Tuning a nanobody against the phosphocarrier protein HPr

HPr is a small bacterial protein that relays phosphoryl groups, and this one comes from Pseudomonadota. The site is largely helical, with a hydrophobic patch (M20, I47, L48, M51) flanked by acidic D46 and E49 and by H15, A16 and R17.

Target sequence: MIKKKLTITNQLGLHARASMKLHDLANRFESRVNIQTSTTCIDAKDILEIMSLAASKGSDITLTCDGPDEKSAINDISRLIENKFDEE

Starting nanobody: QVQLVESGGGLVQAGGSLRLSCAASGFTFPIIAMAWYRQAPGKEREWVAAILVETGYTKYADSVKGRFTISRDNAKNTVYLQMNSLKPEDTAVYYCYVMSDDDYWGQGTQVTVSA

Here is the predicted structure of the unmutated complex.
Amino acid sequence: MIKKKLTITNQLGLHARASMKLHDLANRFESRVNIQTSTTCIDAKDILEIMSLAASKGSDITLTCDGPDEKSAINDISRLIENKFDEE
Amino acid sequence: QVQLVESGGGLVQAGGSLRLSCAASGFTFPIIAMAWYRQAPGKEREWVAAILVETGYTKYADSVKGRFTISRDNAKNTVYLQMNSLKPEDTAVYYCYVMSDDDYWGQGTQVTVSA
Repeated sequence: MIKKKLTITNQLGLHARASMKLHDLANRFESRVNIQTSTTCIDAKDILEIMSLAASKGSDITLTCDGPDEKSAINDISRLIENKFDEE
Repeated sequence: QVQLVESGGGLVQAGGSLRLSCAASGFTFPIIAMAWYRQAPGKEREWVAAILVETGYTKYADSVKGRFTISRDNAKNTVYLQMNSLKPEDTAVYYCYVMSDDDYWGQGTQVTVSA
């Protein structure tokens, strides 16, 4: 299990396109992928749970990857978020 | 021209029921999910319920589980929110939301629940 603290920095946060990119990438890994805020913990493989998170620019999150490919998952997903979902 | 047309809001006594509708039209990209959000005066907009279009899978906020039901008419691209056992704290403007190639929001419909 690997945890990483990140900040959402893209202007629109987890809007539709960013949420779909996160969802699609998370589903490429066997590992469990969770995103936690101060109030909520969601499964990033479930698009409806990502929607319920409603994370905006400036939100601090904790990414957790747990499974056989957890190193690849944490690296690739954190890079997507750090690169502002390749939108900016 | 994408349109979301909401209806079904109104004034109702606590314990009563309302059914919200949102008719979606003009989409050229697939609709992935449909949802309802609400915003009470002085509060942030909050997610209420969502339905995944492909499978019909649903999820609900804890505050409405067992009282609200989201459903969809496959033939009409219309999403519904059946609201039962309404409480004054459910008073809010309810917004239809569609996830497709982008975020799409309805204009909102007022729901007021009196004691």

Both chains are numbered sequentially, without an antibody numbering scheme. Mutations are always in the nanobody, and each mutant is built on and compared with the running best. All structures and binding effects here are computed and would need testing at the bench.

1. What does A33V+I51V+Y97T do to the starting design? A33 and Y97 rest against target M51, while I51 grazes target L48. Result: The mutant is predicted to weaken binding greatly. V33 reaches target L48 as well as M51, but V51 and T97 make no lasting contact, and binder Y57 loses its hydrogen bond to target D46. Removing the ring at 97 may cost more than valine adds.

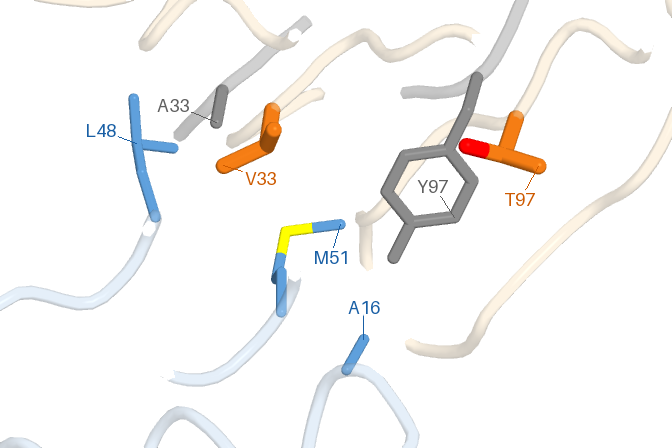
A33V and Y97T beside target A16, L48 and M51, with old side chains gray, new ones orange and target residues blue. The close-ups each come from a single predicted structure, whose polar contacts are dashed; the text goes by what most predictions agree on, which may be fewer bonds.

2. How does I51V+L52Y+T58I fare? All three original CDR2 residues brush target L48, and L52 also brushes target I47. Result: The modelled interface deteriorates. Y52 packs against both target residues and binder Y57 gains packing on target D46, while positions 51 and 58 stay peripheral. These contacts do not explain the decline.

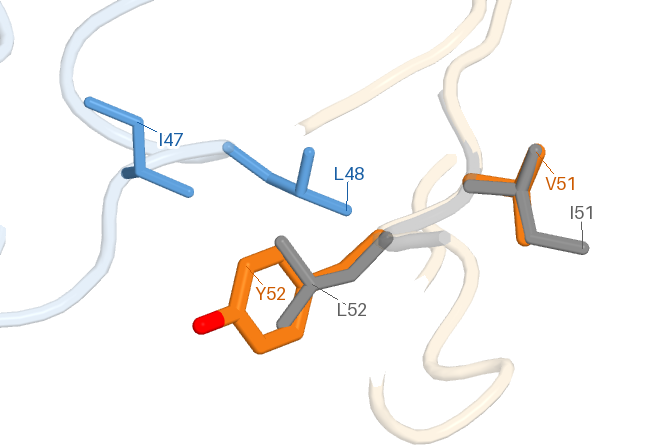
L52Y and I51V near target I47 and L48.

3. What about L52Y+D101P+D103K? L52 skims target I47 and L48, and D101 has a backbone hydrogen bond with target R17. D103 lies against target H15 and A16, bonding to the A16 backbone. Result: This mutant is far less likely to bind, by the model, and has no reliable pose. Proline may distort CDR3, and lysine puts positive charge near target R17.

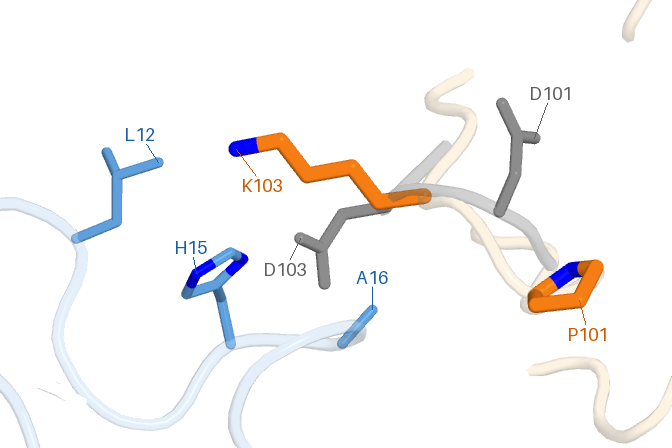
D103K and D101P with target L12, H15 and A16.

4. How does the site take I32L+Y57F+D103E? I32 touches target M20, Y57 hydrogen-bonds to target D46 and leans on L48, and D103 holds the target's A16 backbone. Result: Affinity is expected to fall sharply, and the model cannot place the binder confidently. Although each swap is conservative, phenylalanine lacks the hydroxyl for D46, and glutamate may overreach A16.

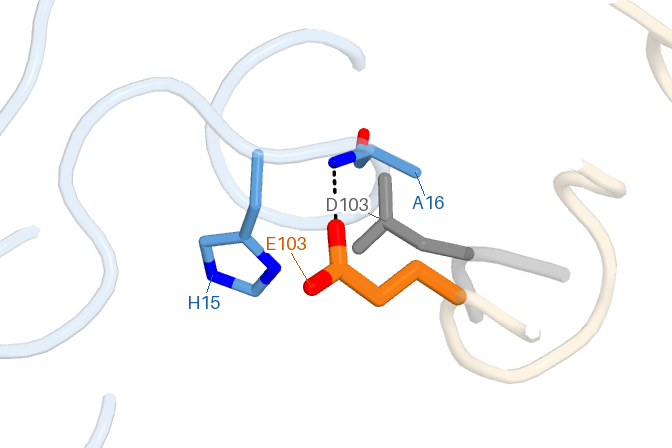
D103E beside target H15 and A16.

5. What happens with A35M+M99S+D103Q? A35 hardly reaches target M51, M99 covers target A16, M20, I47 and M51, and D103 sits on target H15 and A16. Result: The combination is predicted to strengthen binding and becomes the running best. The pose shifts: M35 packs on target M51 and S52, S99 bonds to the target's A16 backbone, and binder Y37 bonds to its S52 backbone. Q103 hydrogen-bonds to the backbone of target L12 and A55 while lying against L14, H15 and A54. Its amide can donate bonds that aspartate cannot, which plausibly helps, though no mutation is isolated.

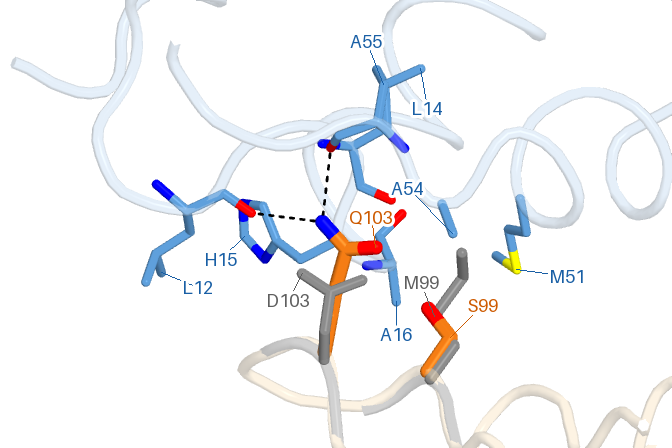
D103Q and M99S with target L12, L14, H15, A16, M51, A54 and A55, the old binder overlaid on the new pose.

6. What is the effect of L52Y+S99F+S100W? L52 now packs on target I47 and L48, and both serines hydrogen-bond to the target's A16 backbone. Result: The model predicts a strongly deleterious change. F99 meets target L14, H15 and M51, and W100 keeps its backbone bond. However, binder D101 and Q103 lose their bonds to target H15 and L12, respectively, suggesting that the rings displace CDR3.

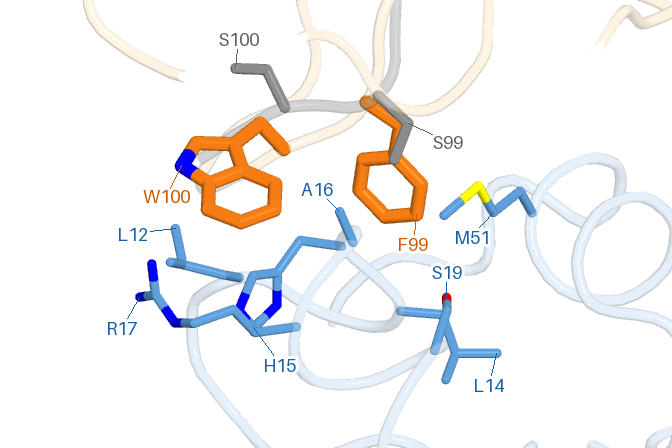
S99F and S100W among target L14, H15, A16, R17 and M51.

7. Where does I32T+Y97W+D102S lead? I32 contacts target A16 and M51, Y97 rests on target A54, and D102 grazes target L12 and H15. Result: Predicted binding is much weaker. W97 adds target M51, but T32 lets go of it, and binder S100 and D101 lose their backbone bonds to target A16 and H15. Tryptophan may be too bulky for the loop to stay seated.

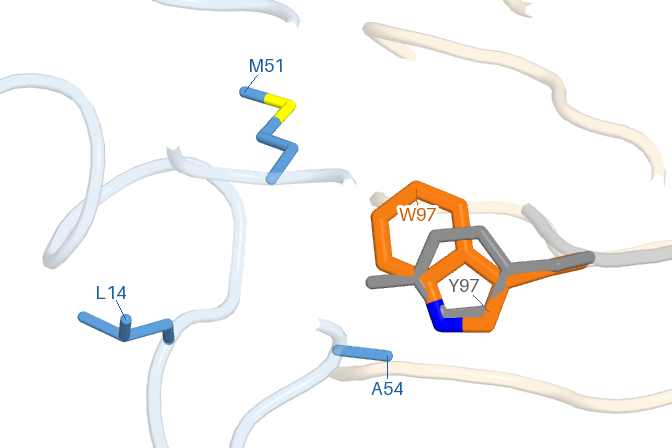
Y97W near target L14, M51 and A54.

8. What comes of I32L+I51V+D102E? I32 lies on target A16 and M51, while I51 just reaches target L48, and D102 target L12 and H15. Result: The modelled interface deteriorates badly. Yet L32 adds target M20, E102 packs on target L12, and V51 stays marginal. The contacts offer no clear reason for the loss.

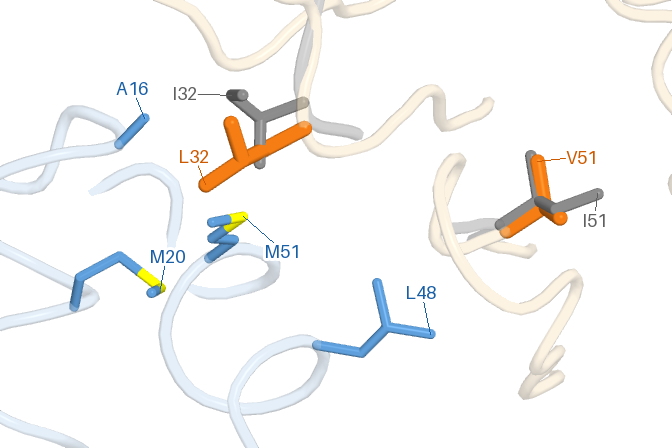
I32L and I51V with target A16, M20, L48 and M51.

9. What does M35A+S99E+Q103D change? M35 packs on target M51 and S52, S99 bonds to target A16, and Q103 bridges the backbone of target L12 and A55. Result: These changes are expected to reduce affinity greatly. The pose shifts, A35 scarcely meets target M51, and D103 returns to target H15 and A16. E99 brings a charge against nonpolar target A16 and M51, probably compounding the lost anchors.

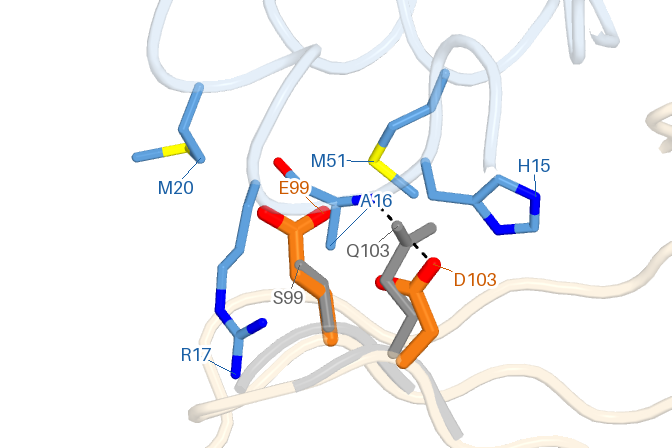
Q103D and S99E near target H15, A16, R17, M20 and M51, the old binder overlaid on the new pose.

10. How does I32V+L52Q+Q103Y compare? I32 touches target A16 and M51, L52 covers target I47 and L48, and Q103 bonds to target L12 and A55. Result: Binding is much less likely, by the model. V32 keeps its partners, but Q52 loses target I47. Y103 retains the A55 bond without the one to L12, and binder S99 releases target A16. A rigid ring may fit this loop less well than a flexible amide.

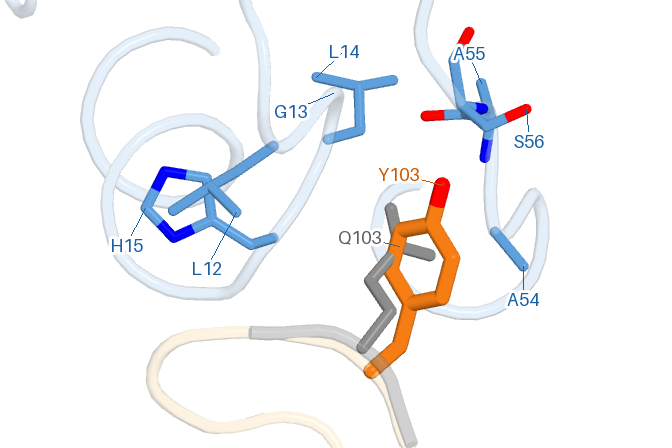
Q103Y beside target L12, L14, H15, A54 and A55.

11. What follows from T58Y+Y97D+D102S? Y97 sits on target A54, while T58 lightly touches target L48, and D102 target L12 and H15. Result: The set is predicted to be highly deleterious. The binder adopts a different pose, with D97 bonding to the target's A16 backbone and positions 58 and 102 still marginal. Aspartate is probably a poor substitute for a ring on a nonpolar surface.

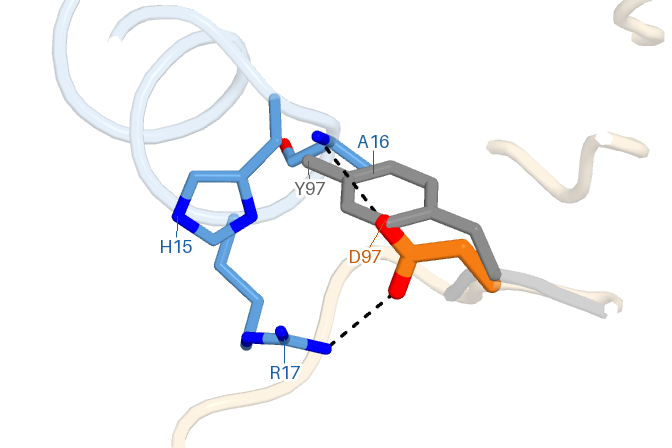
Y97D with target H15, A16 and R17, the old binder overlaid on the new pose.

12. And A33T+T58D+K59E? A33 and T58 sit at the fringe of target L48, with A33 also near target M51. K59 forms salt bridges with target D46 and E49 and packs on L48. Result: Expected affinity drops steeply, and no dependable pose emerges. Placing acids next to the target's own acids probably turns attraction into repulsion.

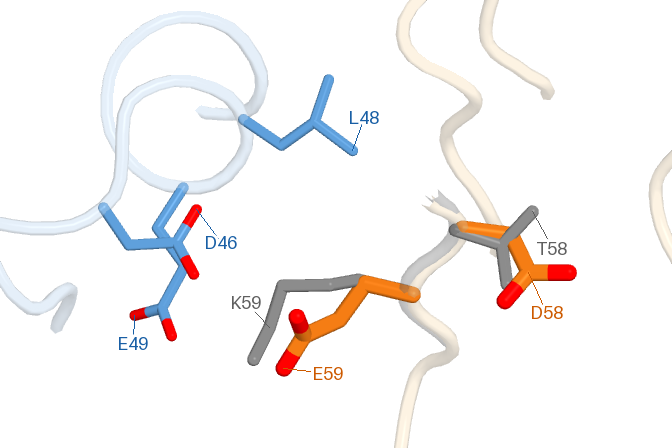
K59E and T58D near target D46, L48 and E49, the mutant overlaid on the earlier design's pose.

13. What does Y57R+Y97F+S99M bring? Y57 hydrogen-bonds to target D46 and packs on L48, Y97 touches target A54, and S99 bonds to target A16. Result: This mutant is expected to enhance affinity, and it takes over as the running best. R57 forms a salt bridge with target D46 while keeping L48, and F97 stays on target A54. The restored M99 spreads across target L14, H15, A16 and M51, and binder I32 regains target M20. Charge pairing and added packing may both contribute.

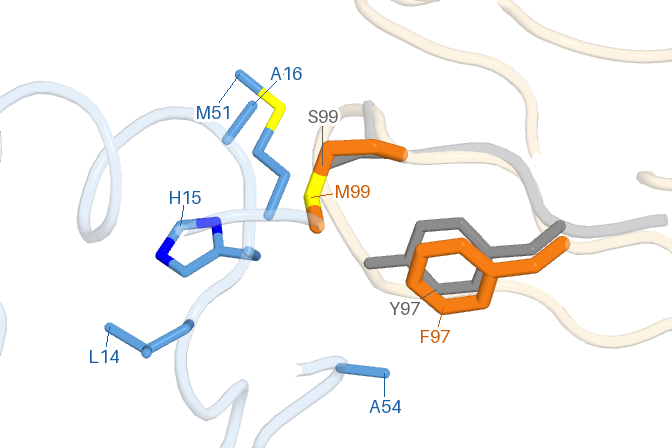
S99M and Y97F with target L14, H15, A16, M51 and A54.

14. How does R57N+F97W+D102P turn out? R57 pairs with target D46, F97 rests on target A54, and D102 on target L12. Result: A large weakening of binding is predicted. N57 gives up the salt bridge. W97 again adds target M51, and again binder S100 and D101 lose their backbone bonds to target A16 and H15. Crowding could be responsible, though P102 may also bend the loop.

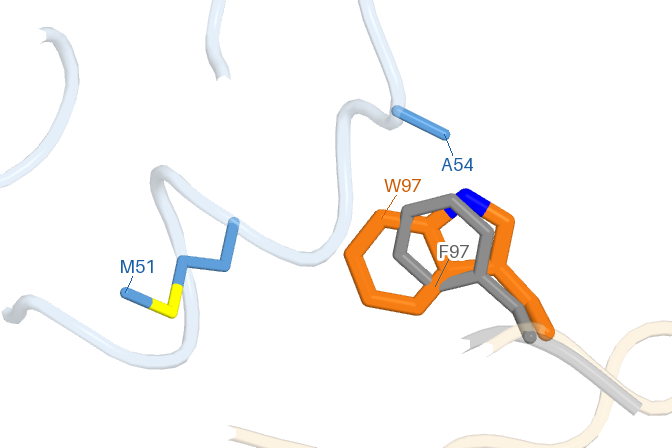
F97W beside target M51 and A54.

15. What does the model make of K59F+F97D+S100N? K59 pairs with target D46 and E49, F97 contacts target A54, and S100 bonds backbone to backbone with target A16. Result: It rates binding as far less likely and settles on no trustworthy pose. Losing both the salt bridges and the ring probably undermines separate parts of the interface.

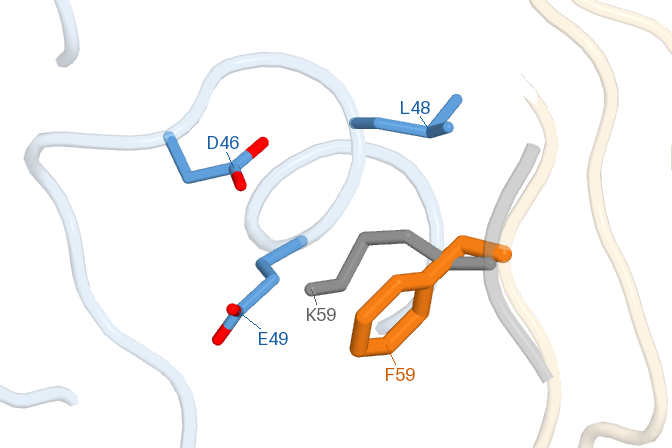
K59F near target D46, L48 and E49, the mutant overlaid on the earlier design's pose.

16. What happens to CDR3 with S100L+D101E+D102I? S100 and D101 make backbone bonds with target A16 and H15, respectively, and D102 touches target L12. Result: The change is predicted to be deleterious. E101 takes over the A16 bond from position 100, and I102 packs on target L12 and H15. Binder I32 loses target A16 and M20, and binder M99 loses target L14, so the rearranged loop may cost packing nearby.

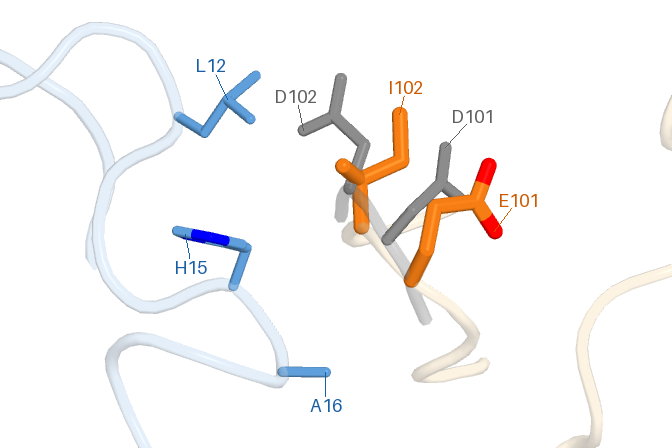
D102I and D101E with target L12, H15 and A16.

17. What is the outcome of L52S+K59G+D101E? L52 and K59 both lie on target L48, K59 pairs with target D46 and E49, and D101 bonds to target H15. Result: The mutations are expected to reduce affinity drastically, leaving the pose uncertain. Serine and glycine likely strip away both the cover over L48 and the lysine's charge pairing.

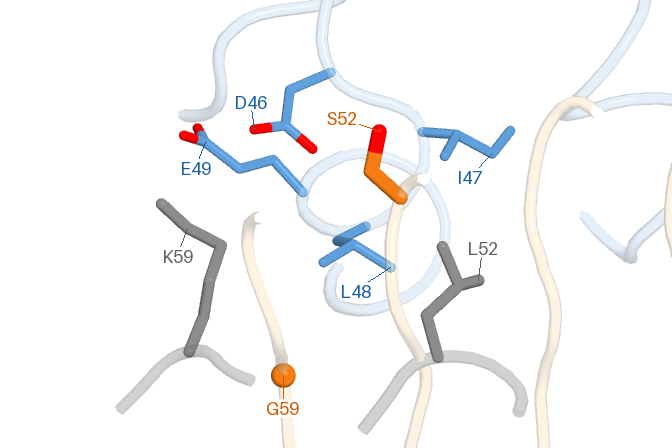
K59G and L52S near target D46, I47, L48 and E49.

18. How does M35L+F97I+D101H perform? M35 spans target M51 and S52, F97 lies on target A54, and D101 bonds to target H15. Result: The modelled interface deteriorates severely. L35 keeps only M51, while I97 and H101 make no stable contact. Binder K59 loses target D46, and binder M99 loses target L14 and H15. Shorter, branched side chains at 35 and 97 may lack the reach.

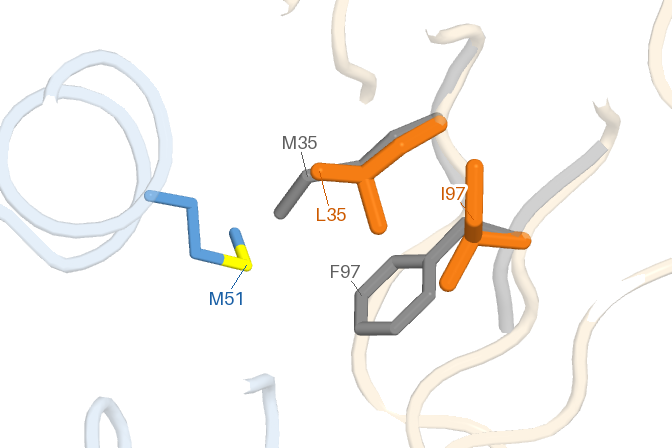
M35L and F97I beside target M51, the old binder overlaid on the new pose.

The best design overall is mutant 13, which carries A35M+Y57R+Y97F+D103Q relative to the start. It is predicted to bind far better than the starting nanobody, with a confidently modelled interface.

Final nanobody: QVQLVESGGGLVQAGGSLRLSCAASGFTFPIIAMMWYRQAPGKEREWVAAILVETGRTKYADSVKGRFTISRDNAKNTVYLQMNSLKPEDTAVYYCFVMSDDQYWGQGTQVTVSA

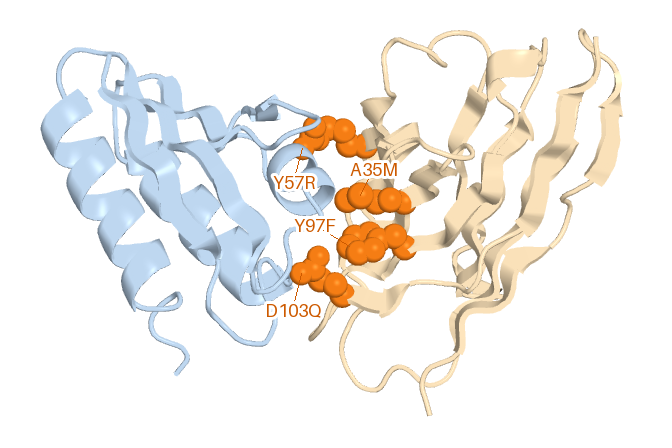
The final complex, with the target pale blue, the binder pale orange and side chains that differ from the start as orange spheres.

So what does HPr want? Since the mutations come in groups, lessons about single positions are inferences. The predictions favor positive side chains at binder positions 57 and 59, facing target D46 and E49, with binder L52 covering target L48. They favor flexible methionines at 35 and 99 and isoleucine at 32 around target M51, plus phenylalanine or tyrosine at 97 over target A54. In CDR3, they favor glutamine at 103 to bond with the backbone of target L12 and A55, and a loop shape that keeps positions 100 and 101 bonded to target A16 and H15.

The predictions disfavor replacing binder K59, putting acids at 97 or 99, and either enlarging the ring at 97 to tryptophan or removing it. Extra packing is a poor guide by itself, especially when it comes at the expense of CDR3's backbone hydrogen bonds.